# Nanobody edits against a TssQ family lipoprotein

The starting nanobody covered a mostly helical surface of a TssQ family T6SS-associated lipoprotein from Betaproteobacteria, where charged side chains lay among leucines and serines. All structures and binding outcomes described here were computed, not measured.

Target sequence: MTACATPIMRDAGLDRFALRKAEKDLSLGIRAYEDGDYRNSTRLLQSALAAELFLTSDKVAAHKYLAFMYCAQSREKACRDEFRKVLDLNPDFQLTPAESGHPSWGPVFKSLK

Starting nanobody (VHH): QVQLVESGGGLVQAEGSLRLSCLVSGDIESFIIWGWYRQAPGKQREFVARILVAGHISYADSVRGRFTISKDNSKKTLYLQMGSLQPEDTAVYYCRLDDDGEYWGQGTQVTVSS

Predicted complex (target, then binder):
């Protein structure tokens, strides 16, 4: 019986309307990923996670995009670890058909069951 | 300079539907978060739905499955399709867009009668 079983986060985090840093970092990290700027994308996605994203679906997105970049950079163990975090957060998570067919990360995700 | 104007609110019966619009006076694609919030009388303003870059969408648990957020860049408009409305959805609904700063609309009243 640790008290840690109860979520401590308030719904909107530290300040419901001013705490948009985590969500801004997430969105900017996704943009950097789309632009091919993996260094800044990784930094921003990690910052978003460290600022404690409010929604589980946002945490899943952050870990998913980290996995994509690690796999694209041939860092398979890191890629697999991030996908495992995705599945820990949402055991029913599935990649979209377009994502699942990608040769860099599709096989890695499928290997995790 | 950037102005957000909500419309589409009104009085609706429970289980009814409404579609809210938020017209953006500037370049809607220059933002990084597009969202809807609401504030019922005597309560804190709360998150309803948002779109992030690359189309990642998130919903508050209370509206998941009933509300749909979307945007149409050519019409410079953010939408909230609200279905299966209940009296507890009664609130002023605000659109909010973020870039370096944040921008809010004036709000549109949604009232759901039982």
């Amino acid at each position: 019986m640790t008290a840690c079983a109860t979520p401590i986060m308030r719904d909107a985090g530290l300040d419901r309307f001013a705490l948009r840093k985590a969500e801004k970092d997430l969105s900017l990290g996704i943009r950097a990923y789309e632009d091919g700027d993996y260094r800044n994308s990784t930094r921003l996605l990690q910052s978003a996670l460290a600022a404690e994203l409010f929604l589980t679906s946002d945490k899943v997105a952050a870990h998913k995009y980290l996995a994509f970049m690690y796999c694209a950079q041939s860092r398979e163990k890191a890629c697999r670890d991030e996908f495992r975090k995705v599945l820990d957060l949402n055991p029913d998570f599935q990649l979209t058909p377009a994502e699942s067919g990608h040769p860099s990360w599709g096989p890695v995700f499928k290997s995790l069951k | 300079q950037v102005q957000l104007v909500e419309s589409g609110g009104g009085l609706v019966q429970a289980e009814g539907s409404l579609r809210l619009s938020c017209l953006v006076s500037g370049d809607i694609e220059s933002f990084i978060i597009w969202g809807w919030y609401r504030q019922a009388p005597g309560k804190q303003r709360e998150f309803v739905a948002r779109i992030l870059v690359a189309g990642h969408i998130s919903y508050a648990d209370s509206v998941r499955g009933r509300f749909t957020i979307s945007k149409d860049n050519s019409k410079k408009t953010l939408y909230l399709q609200m279905g299966s409305l209940q009296p507890e959805d009664t609130a002023v609904y605000y659109c909010r867009l973020d870039d370096d700063g944040e921008y809010w609309g004036q709000g549109t009243q949604v009232t759901v009668s039982s």

Numbering runs sequentially along each chain and follows no antibody scheme. In the starting model, CDR1 lay against the target between Glu23 and Arg31. CDR2 shared that stretch and reached target Glu34, Ser57, Asp58 and Ala61, while CDR3 met target Arg20 and Lys24. Every edit was made in the binder, on the best design so far.

## 1. p.Ala54Phe

Our calculations indicated that p.Ala54Phe was neutral toward complex formation. Ala54 in CDR2 rested against target Glu34. The phenylalanine kept that contact and reached target Arg31, while binder Glu102 gained contact with target Arg20. There was evidently room for a ring, but no clear benefit, and the edit was dropped.

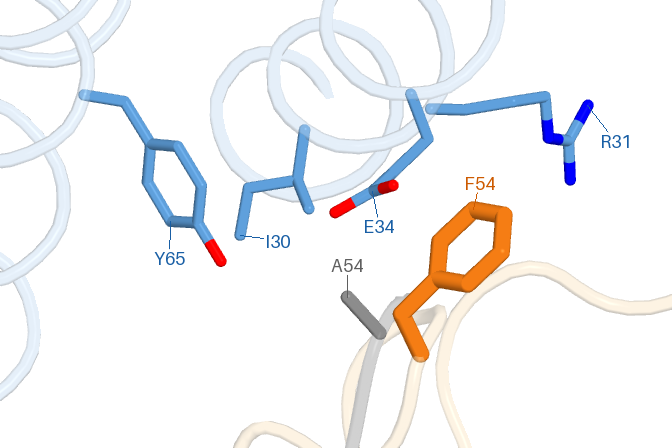
Close-up of p.Ala54Phe with target Ile30, Arg31, Glu34 and Tyr65, showing the old side chain in gray, the new one in orange and target residues in blue. These views use one predicted model apiece and draw its polar contacts as dashes; some don't hold up in repeat predictions, and the text doesn't count them.

## 2. p.Ser58Asp and p.Glu102Gln

Together, p.Ser58Asp and p.Glu102Gln were a large predicted loss for binding. Binder Ser58 in CDR2 had hydrogen-bonded to target Ser57 and Asp58, whereas Glu102 in CDR3 had no stable contact. The mutant could not be placed reliably. Repulsion between the new aspartate and target Asp58 is plausible, though neither edit was tested alone.

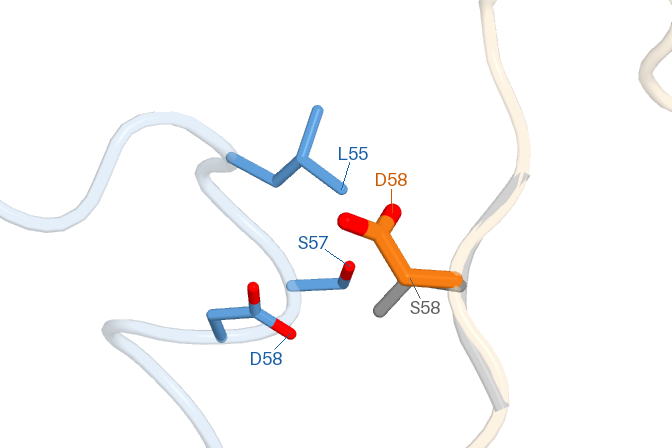
p.Ser58Asp laid onto the earlier design's pose, with target Leu55, Ser57 and Asp58.

## 3. p.Arg50Asp and p.Leu52Pro

For p.Arg50Asp with p.Leu52Pro, the predicted binding outlook was negative. In CDR2, Arg50 had formed a salt bridge with target Glu23, and Leu52 had lain against target Leu26 and Ser27. No dependable pose emerged. Aspartate would face an acid with another acid, and proline could distort the loop, so either might have contributed.

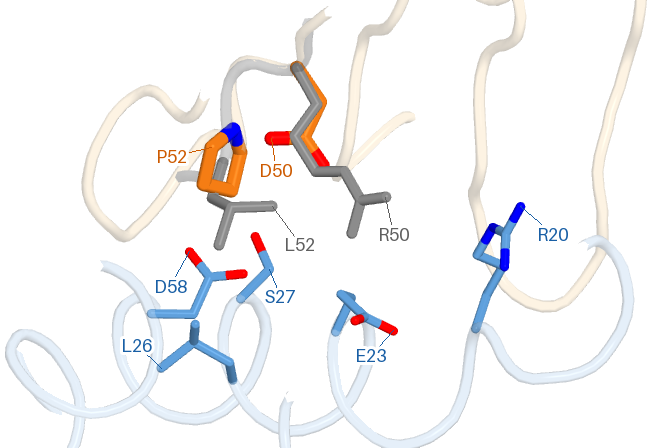
p.Arg50Asp and p.Leu52Pro laid onto the earlier design's pose, with target Arg20, Glu23, Leu26, Ser27 and Asp58.

## 4. p.Glu29Tyr

The p.Glu29Tyr mutant was compared with the best design so far, and its predicted binding was about equivalent. Neither side chain at this CDR1 position touched the target consistently, which probably explains the indifference. The pose shifted and binder Ala54 met target Ile30, but the edit was not kept.

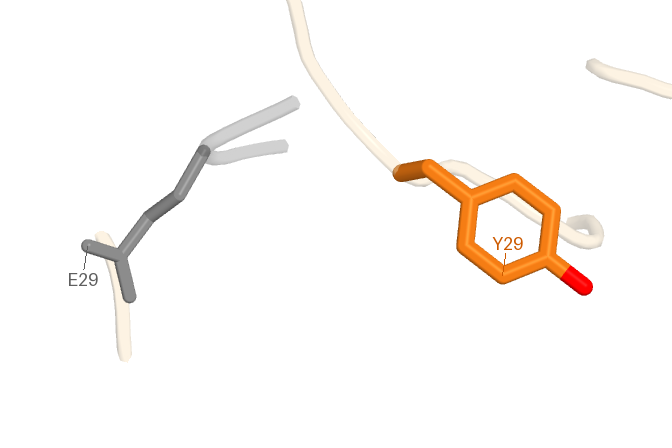
p.Glu29Tyr with the old binder laid onto the new pose and no target residue close enough to draw.

## 5. p.Ile33Lys

With p.Ile33Lys, the binder was predicted to grip the target far less well. Ile33 in CDR1 had nestled against target Glu23 and Lys24, and the mutant had no reliable pose. Although lysine might have paired with the glutamate, this spot may instead have needed a nonpolar partner for the hydrocarbon stems of those two side chains.

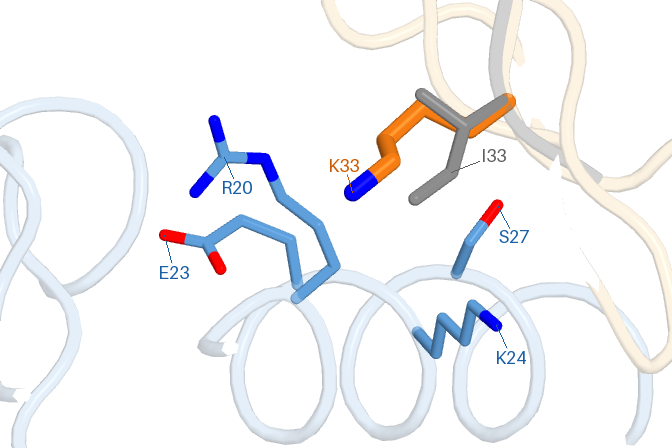
p.Ile33Lys laid onto the earlier design's pose, with target Arg20, Glu23, Lys24 and Ser27.

## 6. p.Ile28Thr and p.Ile33Phe

Our calculations indicated that p.Ile28Thr with p.Ile33Phe disfavored complex formation. Ile28 in CDR1 had made no lasting target contact, while Ile33 had touched target Glu23 and Lys24. The mutant's placement was uncertain. Phenylalanine preserved nonpolar character but may have been too bulky, and an effect of threonine on the loop could not be excluded.

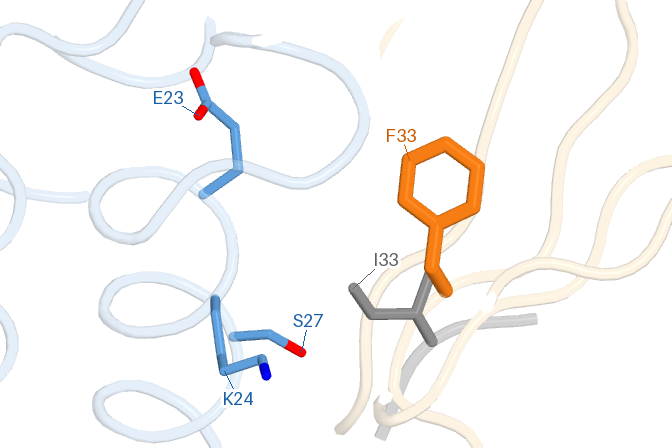
p.Ile33Phe with target Glu23, Lys24 and Ser27.

## 7. p.Ile33Asp

On its own, p.Ile33Asp amounted to a large predicted loss for binding. No trustworthy pose replaced the isoleucine's packing against target Glu23 and Lys24. Both charges had now fared badly here, suggesting that the cost lay in putting a charge of either sign where nonpolar contact had been.

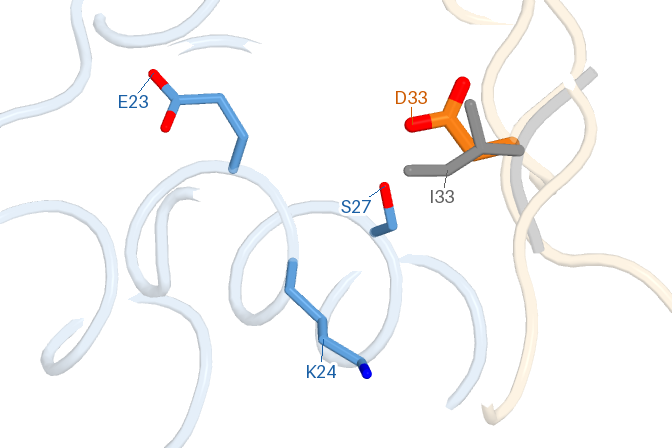
p.Ile33Asp with target Glu23, Lys24 and Ser27.

## 8. p.Ala54Arg

The computed binding outlook for p.Ala54Arg was negative. Alanine had touched target Glu34, a possible partner for arginine, yet the mutant found no convincing pose. Since phenylalanine had been tolerated, size alone was an unlikely cause. A positive charge near target Arg31 may have been unwelcome.

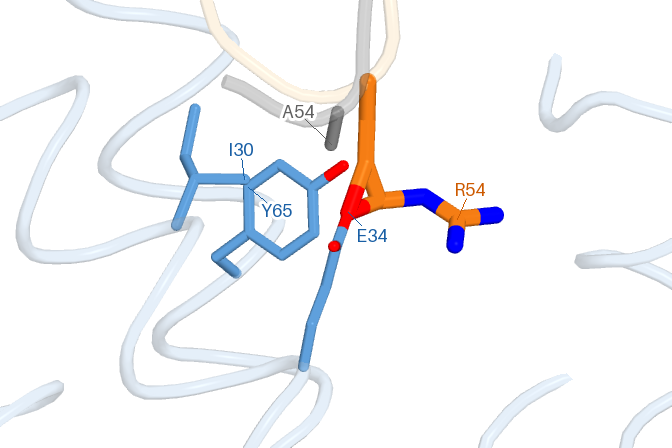
p.Ala54Arg with target Ile30, Glu34 and Tyr65.

## 9. p.Leu52Pro and p.Arg96Gln

The mutant carrying p.Leu52Pro and p.Arg96Gln was predicted to bind worse than the best design so far. Arg96 in CDR3 had pressed against target Arg20, so glutamine removed a pairing of like charges. Even so, no reliable pose resulted. Proline may again have spoiled the packing of Leu52 against target Leu26 and Ser27, but it was never tested alone.

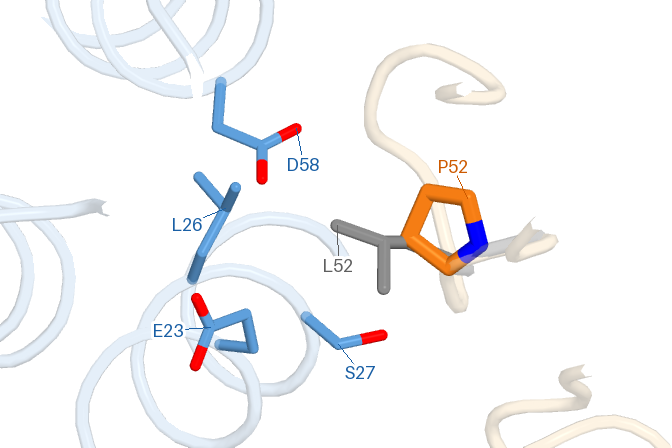
p.Leu52Pro laid onto the earlier design's pose, with target Glu23, Leu26, Ser27 and Asp58.

## 10. p.Ser58Asp and p.Asp98Ser

With p.Ser58Asp and p.Asp98Ser, the modelled grip on the target was much weaker, and the pose was unresolved. Serine could not reproduce the salt bridge from Asp98 in CDR3 to target Lys24. The new aspartate again replaced a hydrogen-bonding serine beside target Asp58. Both changes were plausible liabilities.

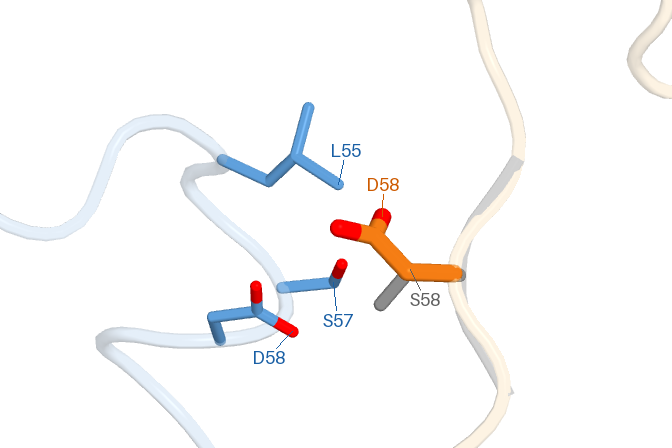
p.Ser58Asp laid onto the earlier design's pose, with target Leu55, Ser57 and Asp58.

## 11. p.Ile32Thr and p.Asp99Gln

Our calculations indicated that p.Ile32Thr with p.Asp99Gln strongly disfavored complex formation. Ile32 in CDR1 had lain against target Lys24 and Leu28, with a backbone hydrogen bond to Ser27. Asp99 in CDR3 had only grazed target Lys24. The mutant could not be positioned with confidence. Threonine's smaller, more polar side chain was the likelier cause, although the edits were not separated.

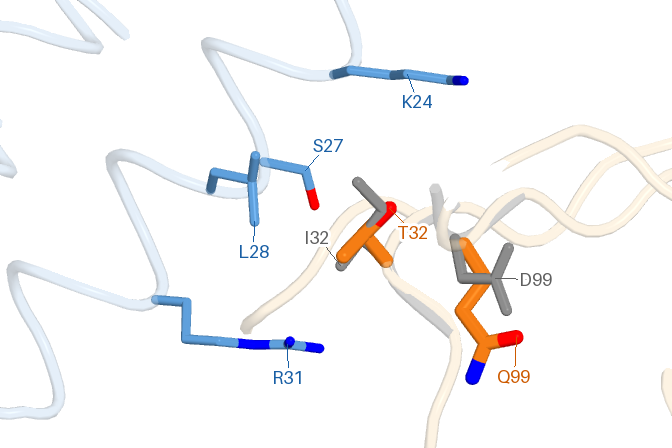
p.Ile32Thr and p.Asp99Gln laid onto the earlier design's pose, with target Lys24, Ser27, Leu28 and Arg31.

## 12. p.Ile33Trp

As modelled, p.Ile33Trp was a loss for binding and gave no dependable pose. The large ring probably fitted poorly where isoleucine had met target Glu23 and Lys24. The aromatic mutants at this position lost less than the charged ones, consistent with a preference for a compact, nonpolar side chain.

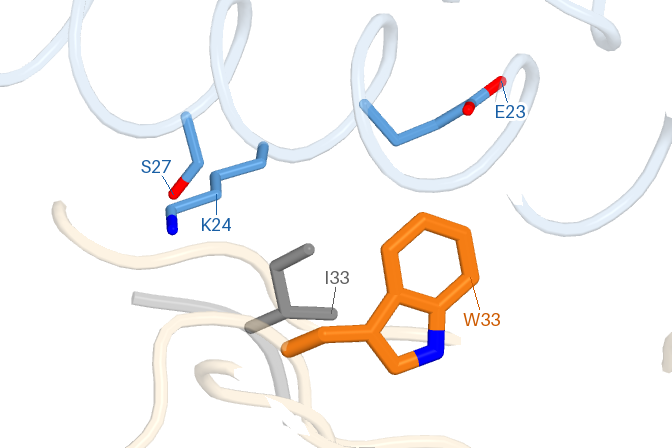
p.Ile33Trp with target Glu23, Lys24 and Ser27.

## 13. p.Leu52Tyr

For p.Leu52Tyr, the predicted binding outlook was strongly positive. Tyrosine retained leucine's contacts with target Leu26 and Ser27, extended to Glu23 and Asp58, and hydrogen-bonded to Asp58. A ring tipped with a hydroxyl apparently suited this partly nonpolar, partly acidic patch.

The gain came even though binder Arg50 lost its packing and salt bridge with target Glu23, pairing with target Asp58 instead, and binder Val53 no longer packed against target Ser27. This mutant became the best design so far.

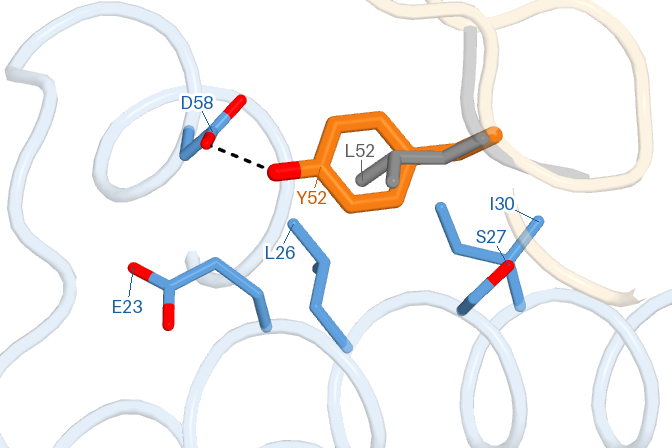
p.Leu52Tyr with target Glu23, Leu26, Ser27, Ile30 and Asp58.

## 14. p.Ser30Gly and p.Arg50Lys

Adding p.Ser30Gly and p.Arg50Lys to the Tyr52 design gave binding that was predicted to be better. Lys50 kept the salt bridge to target Asp58, and position 30 in CDR1 had no consistent contact before or after.

The pose shifted. Binder Ile32 gained packing with target Ser27, framework Arg45 with target Phe17, and Ala54 with target Ile30. Binder Ile33 lost target Lys24, Ala54 lost target Glu34, and Val53 lost its backbone hydrogen bond to target Ser27. A more flexible loop or a slimmer cation may have allowed this reseating, but the credit could not be divided. Both edits were carried forward.

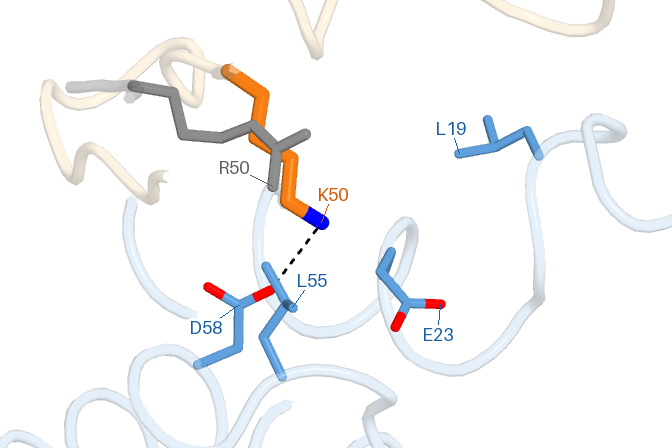
p.Arg50Lys with target Leu19, Glu23, Leu55 and Asp58.

## 15. p.Phe31Ile and p.Val53Asp

With p.Phe31Ile and p.Val53Asp, the binder was expected to grip far less well. In the best design so far, Phe31 in CDR1 had no stable target contact, and isoleucine made none either. Val53 in CDR2 had leaned on target Arg31, with which aspartate formed a salt bridge and a backbone hydrogen bond. However, the pose moved, binder Ile32 lost its packing and backbone hydrogen bond with target Ser27, and framework Gln44 lost its hydrogen bond to target Arg16.

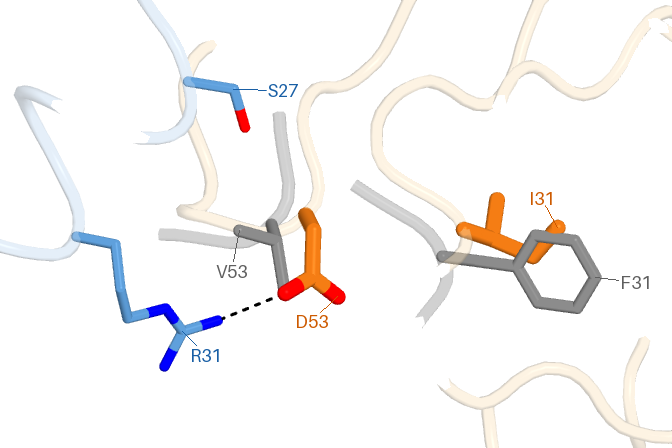
p.Val53Asp and p.Phe31Ile with target Ser27 and Arg31.

## 16. p.Ala54His and p.Arg96Tyr

Our calculations indicated that p.Ala54His with p.Arg96Tyr strongly disfavored complex formation, leaving no credible pose. By this stage, Ala54 sat against target Ile30 and Arg31, while Arg96 lay against target Phe17 and hydrogen-bonded to its backbone. Tyrosine may have broken that bond, or histidine may have suited its neighbors poorly. The pair could not distinguish these explanations.

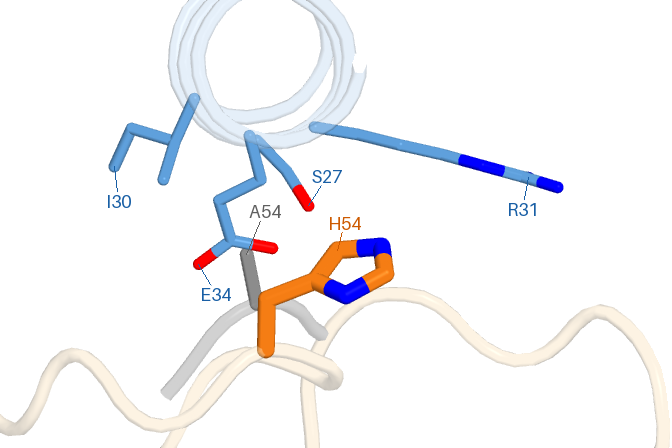
p.Ala54His with target Ser27, Ile30, Arg31 and Glu34.

## 17. p.Val53Asp

Taken alone, p.Val53Asp was a large predicted loss for binding, so it did not need the edit at position 31 to do harm. Aspartate again replaced valine's packing against target Arg31 with a salt bridge and a backbone hydrogen bond. The pose shifted, separating binder Ile33 from target Glu23, Arg45 from target Phe17, and Asp98 from target Leu19. The new ion pair apparently could not repay the packing lost elsewhere.

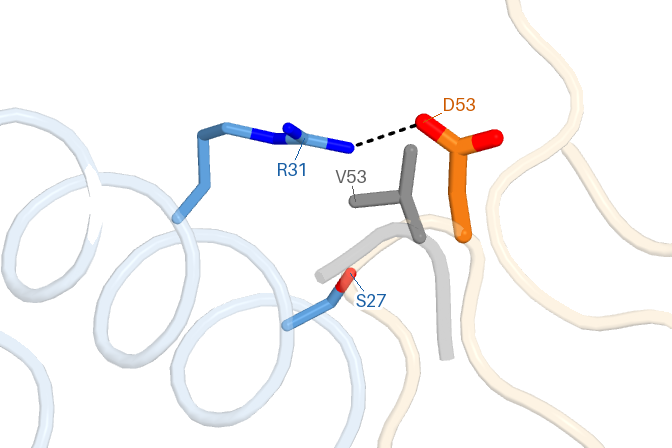
p.Val53Asp with target Ser27 and Arg31.

## The resulting design and what the target favors

The best design overall was mutant 14, carrying p.Ser30Gly, p.Arg50Lys and p.Leu52Tyr. It was predicted to bind far better than the starting nanobody, with moderate confidence in the modelled interface.

Final nanobody: QVQLVESGGGLVQAEGSLRLSCLVSGDIEGFIIWGWYRQAPGKQREFVAKIYVAGHISYADSVRGRFTISKDNSKKTLYLQMGSLQPEDTAVYYCRLDDDGEYWGQGTQVTVSS

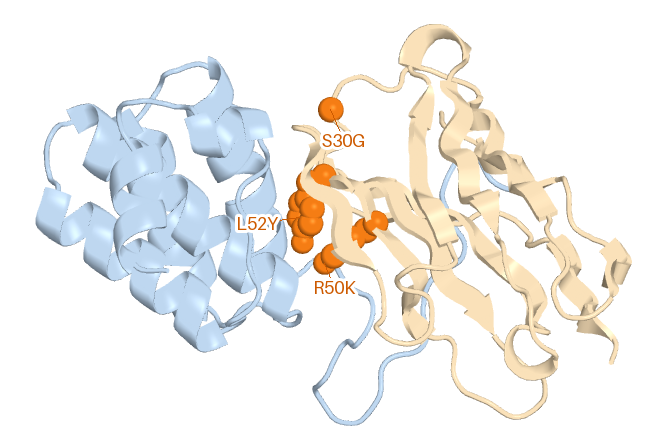
The whole final complex, with the target in pale blue, the binder in pale orange and the side chains that differ from the start as orange spheres.

The predictions favored a CDR2 organized around target Asp58. Binder Tyr52, the clearest single gain, hydrogen-bonded to it while covering target Glu23, Leu26 and Ser27. Binder Lys50 supplied a positive charge, and His56 and Ser58 added hydrogen bonds.

Along the target helix, the models favored compact nonpolar side chains: binder Ile32 against target Lys24 and Ser27, Ile33 against target Glu23, and Val53 and Ala54 near target Arg31. Beyond this, binder Tyr37, Arg45, Arg96 and Trp104 gathered around target Phe17, binder Phe47 covered target Leu55, and binder Asp100 paired with target Lys24. Most of these outer contacts were not tested by edits.

The predictions argued against a charge or a large ring at binder position 33, aspartate at 53 and arginine at 54. Aspartate at 50 or 58, proline at 52 and threonine at 32 were also suspect, though seen only in paired edits. On this charged surface, they favored preserving close packing over adding a charge simply because an opposite one lay nearby.